# A nanobody loop along the edge of a DUF3509 protein

The surface this nanobody covered was made of a beta strand, the helix beside it and a few neighboring loops. It belonged to a DUF3509 domain-containing protein from Pseudomonadaceae, and it offered exposed backbone flanked by charged side chains.

Target sequence: MTTPITRNTAMRLASEAFVPYGCKVRSHEADDSFSLTVHDLQGQVVLSIENIQSTQYANPLRLAGVIGQARADLQRQGRNLDPWAMPFIPDPEVLPEAPPVY

Starting nanobody: QVQLVESGGGLVQPGGSLRLSCAASGSLSNISTMGWYRQAPGEQRESVASMTSGGIANYADSVKGRFTISRDNAKNTVALQMNSLKPEDTAVYYCHAEEPGPGEMTYYWGQGTQVTVSS

Predicted complex (target, then binder):
């Protein structure tokens, strides 16, 4: 496993952080960033984070901070989210939930 | 817009069987992966089974041989046949769907259905 979190891995991790809400992730090749929107059951966007840069997502602690703030914002709106945590790992090569088998 | 609707959860004795069903409301012509996750109290959500539109299935090791996923692409439905159920299978089970687009992926979750395996 690489030490930096790749964009695709970060997108997958972020997509699982807002259950039971739906989530759209969109990659941006020009600057190696991605965007995230969270939707309610009616499809209405209830949260949007644009252009999460590699400086924010490649480090697990920074990615956890971005996701954690987004979760707190939704919870402040009175929305219930399933428990989620980025595992706190001394070696950033180990990610939450088993890594995908290629 | 898409809503995933689960059915089939409930209370069952160890060794019993349940069949979960999930349908996507609305017309979806471009779902790549459908599947099932579960979350027990105090645990992180885990993938249980998934199936691609081409019929490739994946299972968590803990359910291989006991659970069978099936999918009807024309109706955008997915089902999970759960046999030989154990108390450790007790969880909320969530339907999951992935919809690709140009440079993007949309993930959908159902509201969850409780499965309780208890003597």
């Amino acid at each position: 496993m690489t030490t930096p979190i790749t964009r695709n891995t970060a997108m997958r991790l972020a997509s699982e952080a807002f259950v039971p809400y739906g989530c759209k992730v969109r990659s941006h090749e020009a600057d190696d960033s991605f965007s995230l929107t969270v939707h309610d059951l009616q499809g209405q966007v209830v949260l949007s984070i644009e252009n999460i840069q590699s400086t924010q997502y490649a480090n697990p602690l920074r990615l956890a901070g971005v996701i954690g703030q987004a979760r707190a914002d939704l919870q402040r709106q009175g929305r219930n989210l399933d428990p989620w945590a980025m595992p706190f790992i001394p070696d950033p090569e180990v990610l939450p939930e088993a890594p995908p088998v290629y | 817009q898409v809503q995933l609707v689960e059915s089939g959860g409930g209370l069952v004795q160890p060794g019993g069987s349940l069949r979960l069903s999930c349908a996507a409301s609305g017309s979806l012509s471009n779902i790549s992966t459908m599947g099932w996750y579960r979350q027990a109290p105090g645990e992180q959500r885990e993938s249980v089974a998934s199936m691609t539109s081409g019929g490739i299935a994946n299972y968590a090791d803990s359910v291989k041989g006991r659970f069978t996923i099936s999918r009807d692409n024309a109706k955008n439905t997915v089902a999970l046949q759960m046999n030989s159920l154990k108390p450790e299978d007790t969880a909320v089970y969530y339907c999951h769907a992935e919809e690709p687009g140009p440079g993007e992926m949309t993930y959908y979750w159902g509201q969850g259905t409780q499965v309780t395996v208890s003597s």

Numbering runs sequentially along each chain, with no antibody scheme. The nanobody's CDR3 loop lay along the target's strand, with backbone hydrogen bonds from binder G103, M105 and Y107 to target S27, V25 and C23, respectively. Framework residues covered the nearby loops.

Every structure here, and every verdict on whether binding rose, fell or held, was computed rather than measured. Each round made substitutions in the template, meaning the best design so far.

## CDR3 along the target's strand

Round 1 tried M105L. The methionine had been bonded through its backbone to target V25. Predicted binding dropped, and the variant had no reliable pose. Leucine can make the same backbone bond, so the starting contacts did not explain the loss.

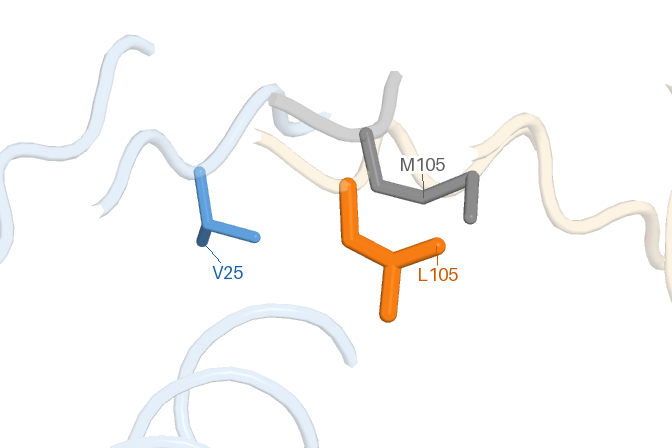
M105L near target V25, with the old side chain gray, the new one orange and target residues blue. These views use one predicted model apiece and draw its polar contacts as dashes; the description keeps to bonds found in a majority of the models.

Round 2 made T106Y, replacing a threonine that rested against target K24. After this substitution the binder was predicted to bind more loosely, and its position became uncertain. Threonine is compact and suits extended backbone, while a tyrosine ring may have been too bulky here.

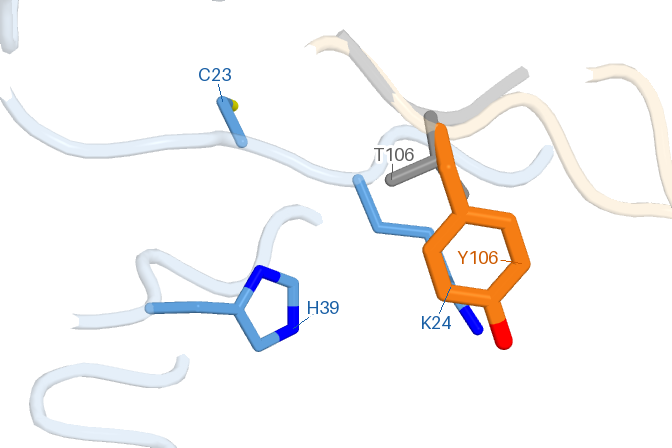
T106Y laid onto the template's pose, near target C23, K24 and H39.

Round 3 combined E98F, G103R, T106D and Y107W. Binder E98 had formed a salt bridge with target R12, G103 had bonded to target S27, T106 had touched target K24, and Y107 had lain against target S15 and V25. The variant was predicted to perform worse than the template, with no dependable pose. Phenylalanine could not keep the salt bridge, but that was only one possible cause.

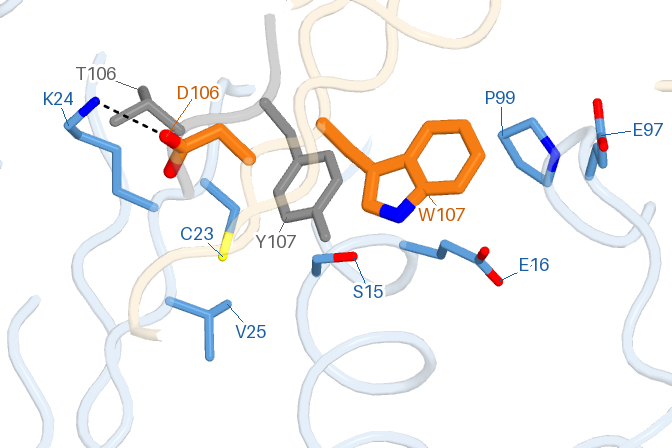
Y107W and T106D, with target S15, E16, C23, K24 and V25.

Round 4 shortened an acid with E104D. The glutamate had leaned on target K24 and R26, pairing its charge with K24. Predicted binding stayed level, and the template was retained. Aspartate kept those contacts, suggesting that either length of acid could serve. Elsewhere, binder W109 gained a hydrogen bond to the backbone of target S15, while G103 lost its backbone pairing with target S27.

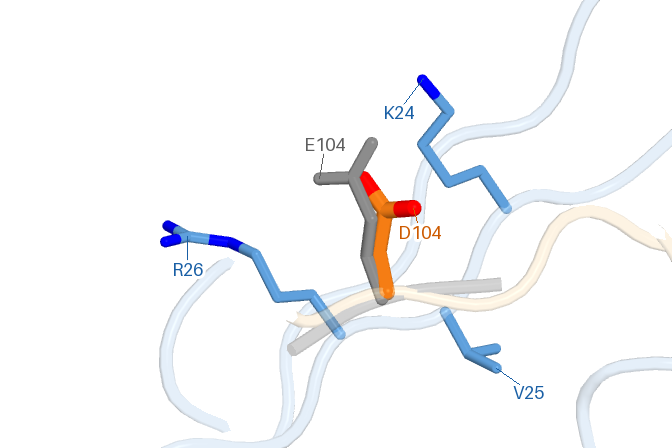
E104D beside target K24, V25 and R26.

Round 5 brought together G103F, E104D, T106F and Y107L, along the stretch touching target S27, R26, K24 and S15. Afterward the binder was expected to bind more loosely and could not be placed with confidence. Since E104D had been tolerated alone, suspicion fell on the three hydrophobic replacements, without singling one out.

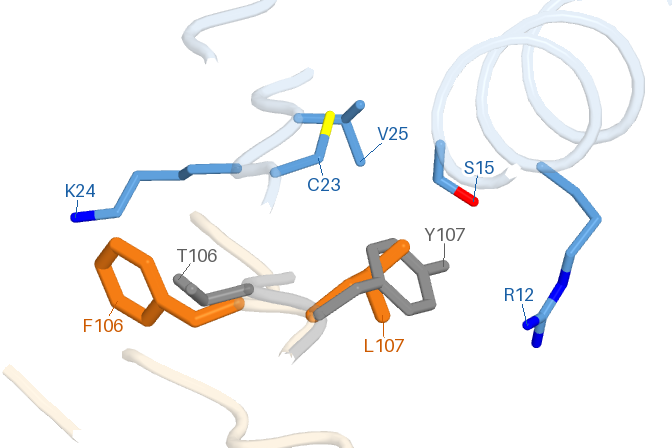
Y107L and T106F laid onto the template's pose, near target R12, S15, K24 and V25.

Round 6 tested E98I, G103P, E104R and Y107K. The two binder glutamates had paired with target R12 and K24, while G103 and Y107 had bonded to the strand. This variant performed worse than the template in the prediction, and no clear pose emerged. Removing two acids and adding two bases plausibly clashed with this positively charged patch. Proline also lacks a backbone NH to donate.

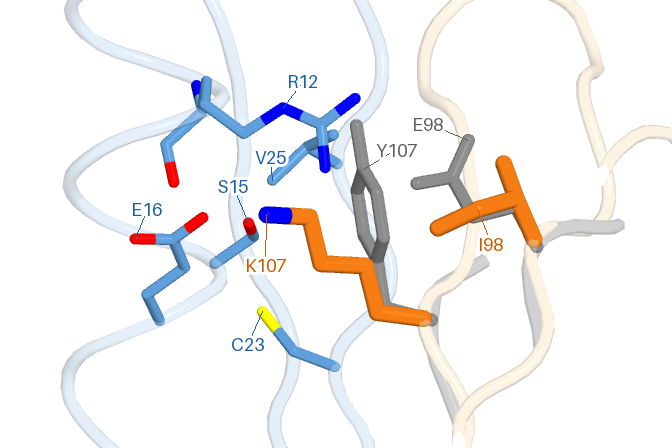
Y107K and E98I laid onto the template's pose, near target R12, S15 and E16.

## Where the strand meets the helix

Round 7 made E98D, E99D, T106Y and Y107F. Binder E99 had no lasting contact, while the other three had touched target R12, K24 and S15, respectively. Computed binding fell, and the pose was unresolved. Three substitutions were conservative, but T106Y had already hurt alone and may have been enough.

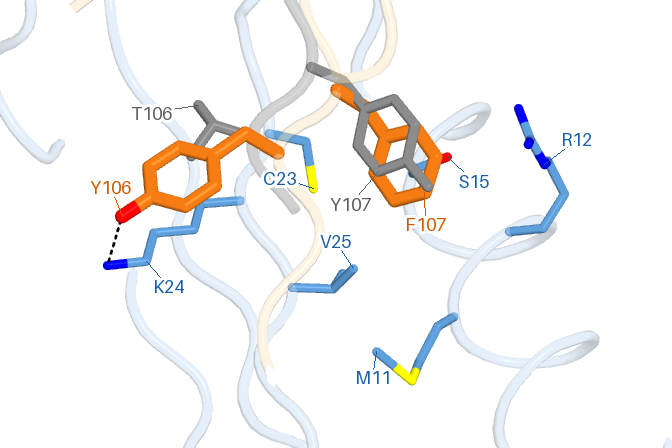
Y107F and T106Y, with target R12, S15, K24 and V25.

Round 8 tried Y107Q. The tyrosine had lain across target S15 and V25, with its backbone bonded to target C23. After the substitution the binder was predicted to bind tighter, and this became the template. Glutamine kept the backbone bond and added a hydrogen bond to S15, suggesting that a flexible amide suited the small polar serine better than a ring did. The pose also shifted: binder E104 gained a salt bridge to target R26, and M105 settled against target R12. Some framework contacts were lost.

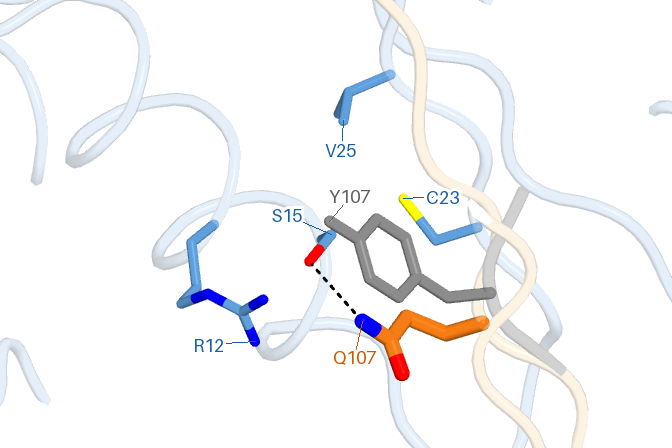
Y107Q among target R12, S15, C23 and V25.

Round 9 made G103R, at the glycine whose backbone held target S27. The variant was predicted to perform on par with the template and was not kept. Arginine preserved those bonds and added one to the S27 backbone, but formed no salt bridge. The position apparently had room for a long side chain without rewarding this one.

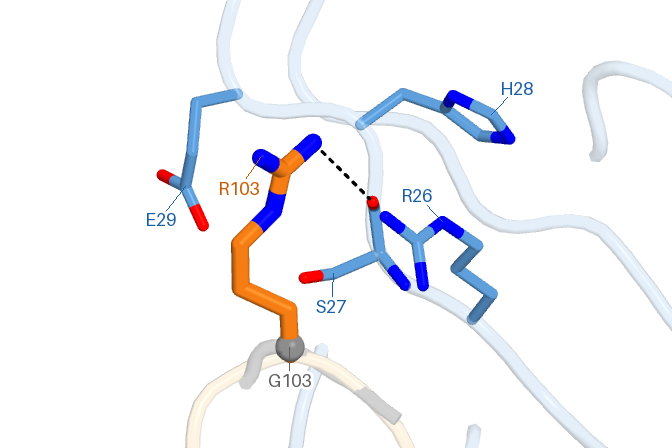
G103R near target R26, S27, H28 and E29.

Round 10 combined E104P, M105F, T106S and Q107K. The old residues had supplied salt bridges to target K24 and R26, packing against target R12, V25 and K24, and the hydrogen bond to target S15. Predicted binding dropped sharply, leaving no trustworthy pose. Proline removed the acid and could have distorted the paired backbone, though no substitution was isolated.

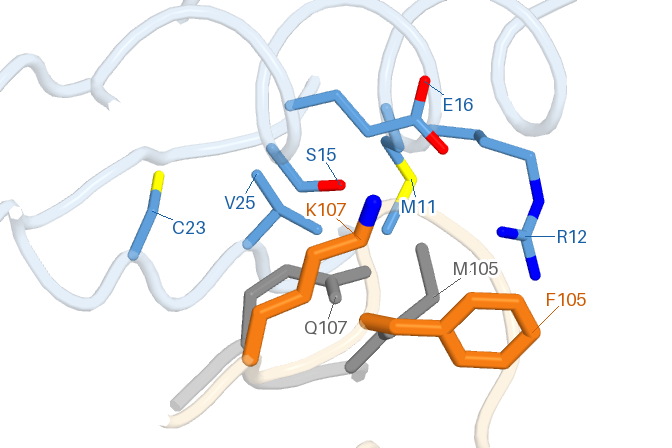
M105F and Q107K laid onto the template's pose, near target R12, S15 and V25.

Round 11 returned to M105L, now with the methionine packed against target R12 and V25. This time the binder was expected to bind tighter, and leucine joined the template. It kept the R12 contact and the backbone bond to V25, although its packing against V25 lapsed. The contacts did not explain the gain. The only sequence difference from round 1 was binder Q107, so that nearby residue, perhaps through the shifted pose, appeared to decide whether leucine fitted.

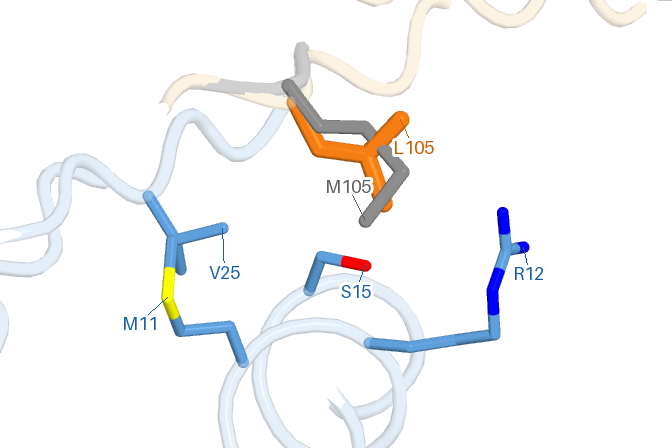
M105L among target M11, R12, S15 and V25.

## The side facing target K24 and H39

Round 12 tested E99Q, P102E, L105M and T106D. Binder E99 and P102 had no stable contacts, L105 had touched target R12, and T106 had touched target K24. The variant was predicted to perform far worse than the template. Yet D106 formed a salt bridge with target R26, M105 added packing against target S15, and binder Y108 met target K24 and H39. These extra contacts gave no account of the decline.

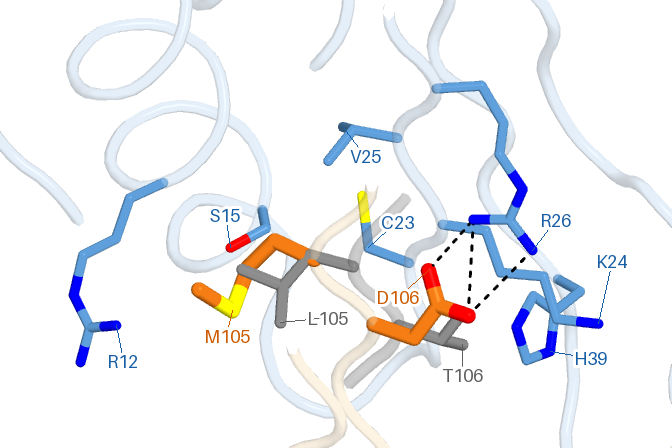
L105M and T106D, with target R12, S15, K24, R26 and H39.

Round 13 isolated T106D, changing only the threonine against target K24. Modelled binding fell steeply. Aspartate still touched the lysine but formed no salt bridge with it. In this template, the acid may have paid the cost of shedding water without finding a polar partner.

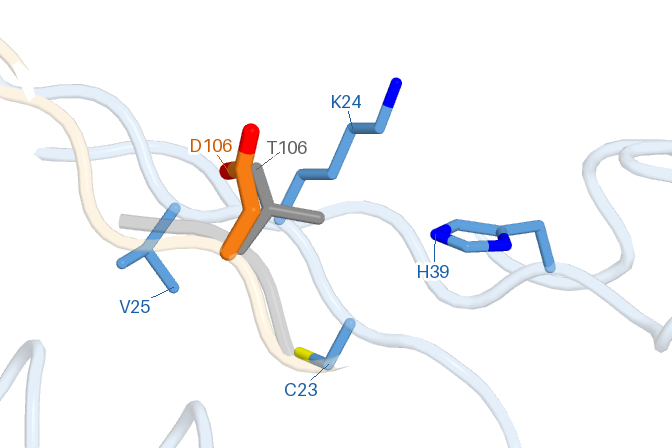
T106D near target C23, K24, V25 and H39.

Round 14 made N30S, S53G, L105M and T106D. Binder N30 in CDR1 and S53 in CDR2 had no persistent contacts, while L105 and T106 had rested on target R12 and K24. The binder was then predicted to bind much more loosely. The salt bridge from D106 to target R26 reappeared, and binder Q3 lost a hydrogen bond to target L41. T106D could have accounted for the drop, and if so, that salt bridge did not compensate.

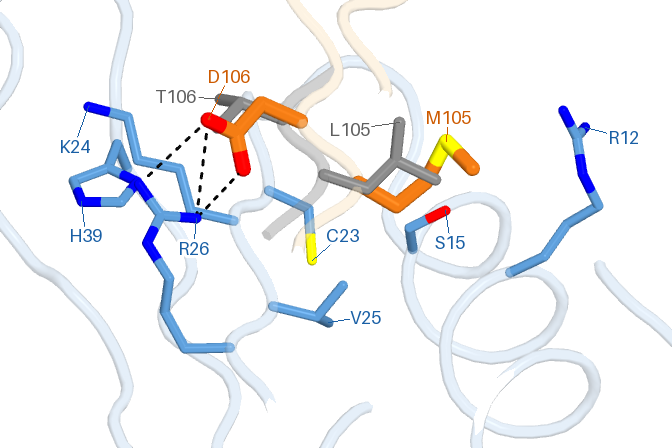
L105M and T106D near target R12, S15, K24 and R26.

Round 15 combined P100S, G103N, T106D and Y108H. Binder P100 had no regular contact, G103 had bonded to target S27, T106 had touched target K24, and Y108 had only grazed target H39. The variant was predicted to outperform the template, and all four substitutions were carried forward. N103 added a side-chain hydrogen bond to S27, and D106 now made one to H39. S100 remained out of contact, and H108 still only brushed H39. The changed surroundings may have let aspartate find a suitable partner, but no single substitution could take the credit.

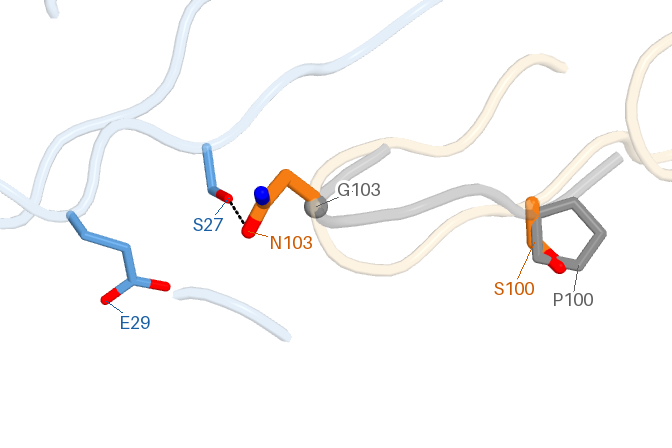
G103N and P100S, with target S27 and E29.

## Across the paired backbone

Round 16 tried E98Q, E104D, L105P and Q107G. The binder's acids had paired with target R12, K24 and R26, while L105 had bonded to target V25 and Q107 to target S15 and C23. Predicted binding dropped heavily, and no pose was convincing. Proline probably disrupted the strand pairing, while glycine removed the amide that had reached S15.

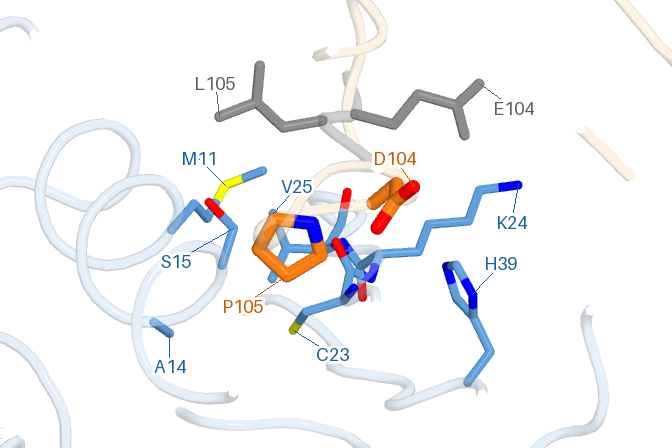
L105P and E104D laid onto the template's pose, near target S15, K24 and V25.

Round 17 made N58D, E98D, D106Y and Q107F. Binder N58 in CDR2 had no sustained contact, E98 had paired with target R12, and D106 and Q107 had hydrogen bonded to target H39 and S15. With these substitutions the binder was expected to bind far more loosely, and its placement was in doubt. Swapping two neighboring polar groups for rings was a plausible cause.

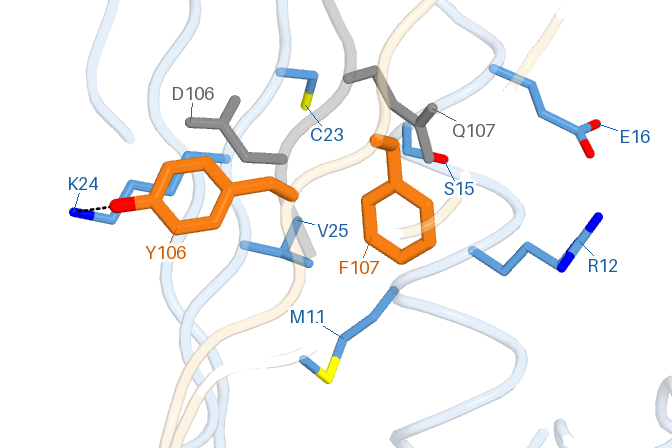
Q107F and D106Y, with target R12, S15, E16 and K24.

Round 18 tested N103G, L105M, D106Y and Q107Y, at residues touching target S27, R12, H39 and S15, respectively. The variant was predicted to perform far worse than the template and had no settled pose. Three substitutions restored starting residues, probably undoing earlier gains, and D106Y brought back the tyrosine of round 2.

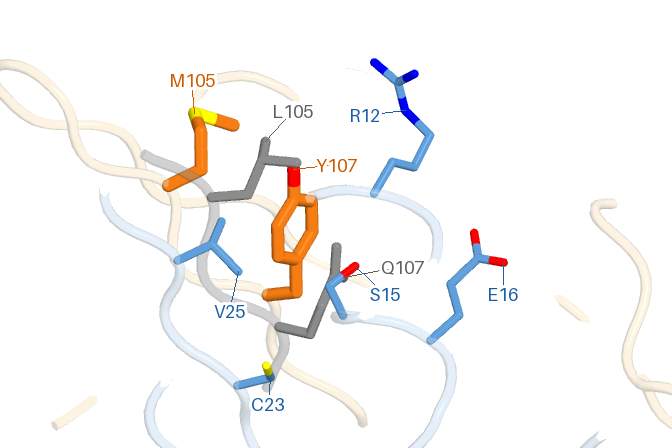
Q107Y and L105M among target R12, S15, C23 and V25.

Round 19 made N103S. The asparagine had bonded to target S27 through both backbone and side chain. Computed binding stayed level, and the template was unchanged. Serine kept the backbone bonds and lost the side-chain bond, suggesting that the latter contributed little.

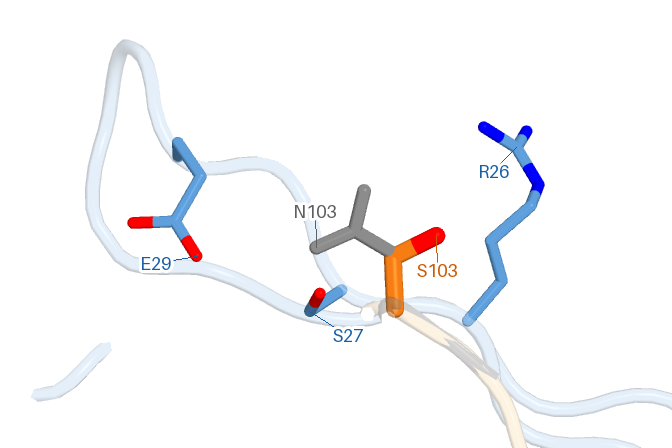
N103S near target R26, S27 and E29.

## The whole interface

The best design was the template from round 15, carrying P100S, G103N, M105L, T106D, Y107Q and Y108H. It was predicted to bind far better than the starting nanobody, with a confidently modelled interface.

Final nanobody: QVQLVESGGGLVQPGGSLRLSCAASGSLSNISTMGWYRQAPGEQRESVASMTSGGIANYADSVKGRFTISRDNAKNTVALQMNSLKPEDTAVYYCHAEESGPNELDQHWGQGTQVTVSS

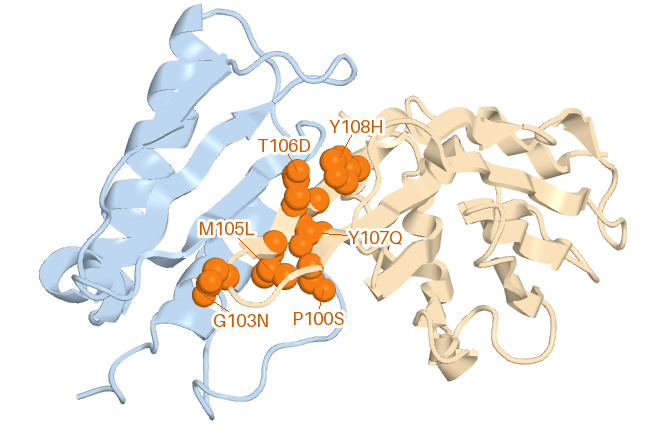
The final complex, with the target pale blue, the binder pale orange and side chains that differ from the start as orange spheres.

The predictions favored a CDR3 whose backbone paired with target S27, V25 and C23 through binder positions 103, 105 and 107. Position 103 was permissive: glycine and arginine were comparable in one template, asparagine and serine in another. Position 107 favored glutamine reaching target S15, and with that in place, 105 favored leucine against target R12.

The favored designs kept acids at binder 98 and 104, facing target R12 and the K24 and R26 pair, although neither charge was removed alone. Position 106 suited a compact residue: threonine, or aspartate when accompanied by the other round 15 substitutions. In the framework, binder R45 paired with target D82, and W109 covered target V19 and P20, both left untested.

The predictions argued against an aromatic ring at binder 106 and against introducing aspartate there by itself. More tentatively, since these came only in combinations, they disfavored proline within the paired stretch and substitutions that stripped the acids facing the target's basic residues.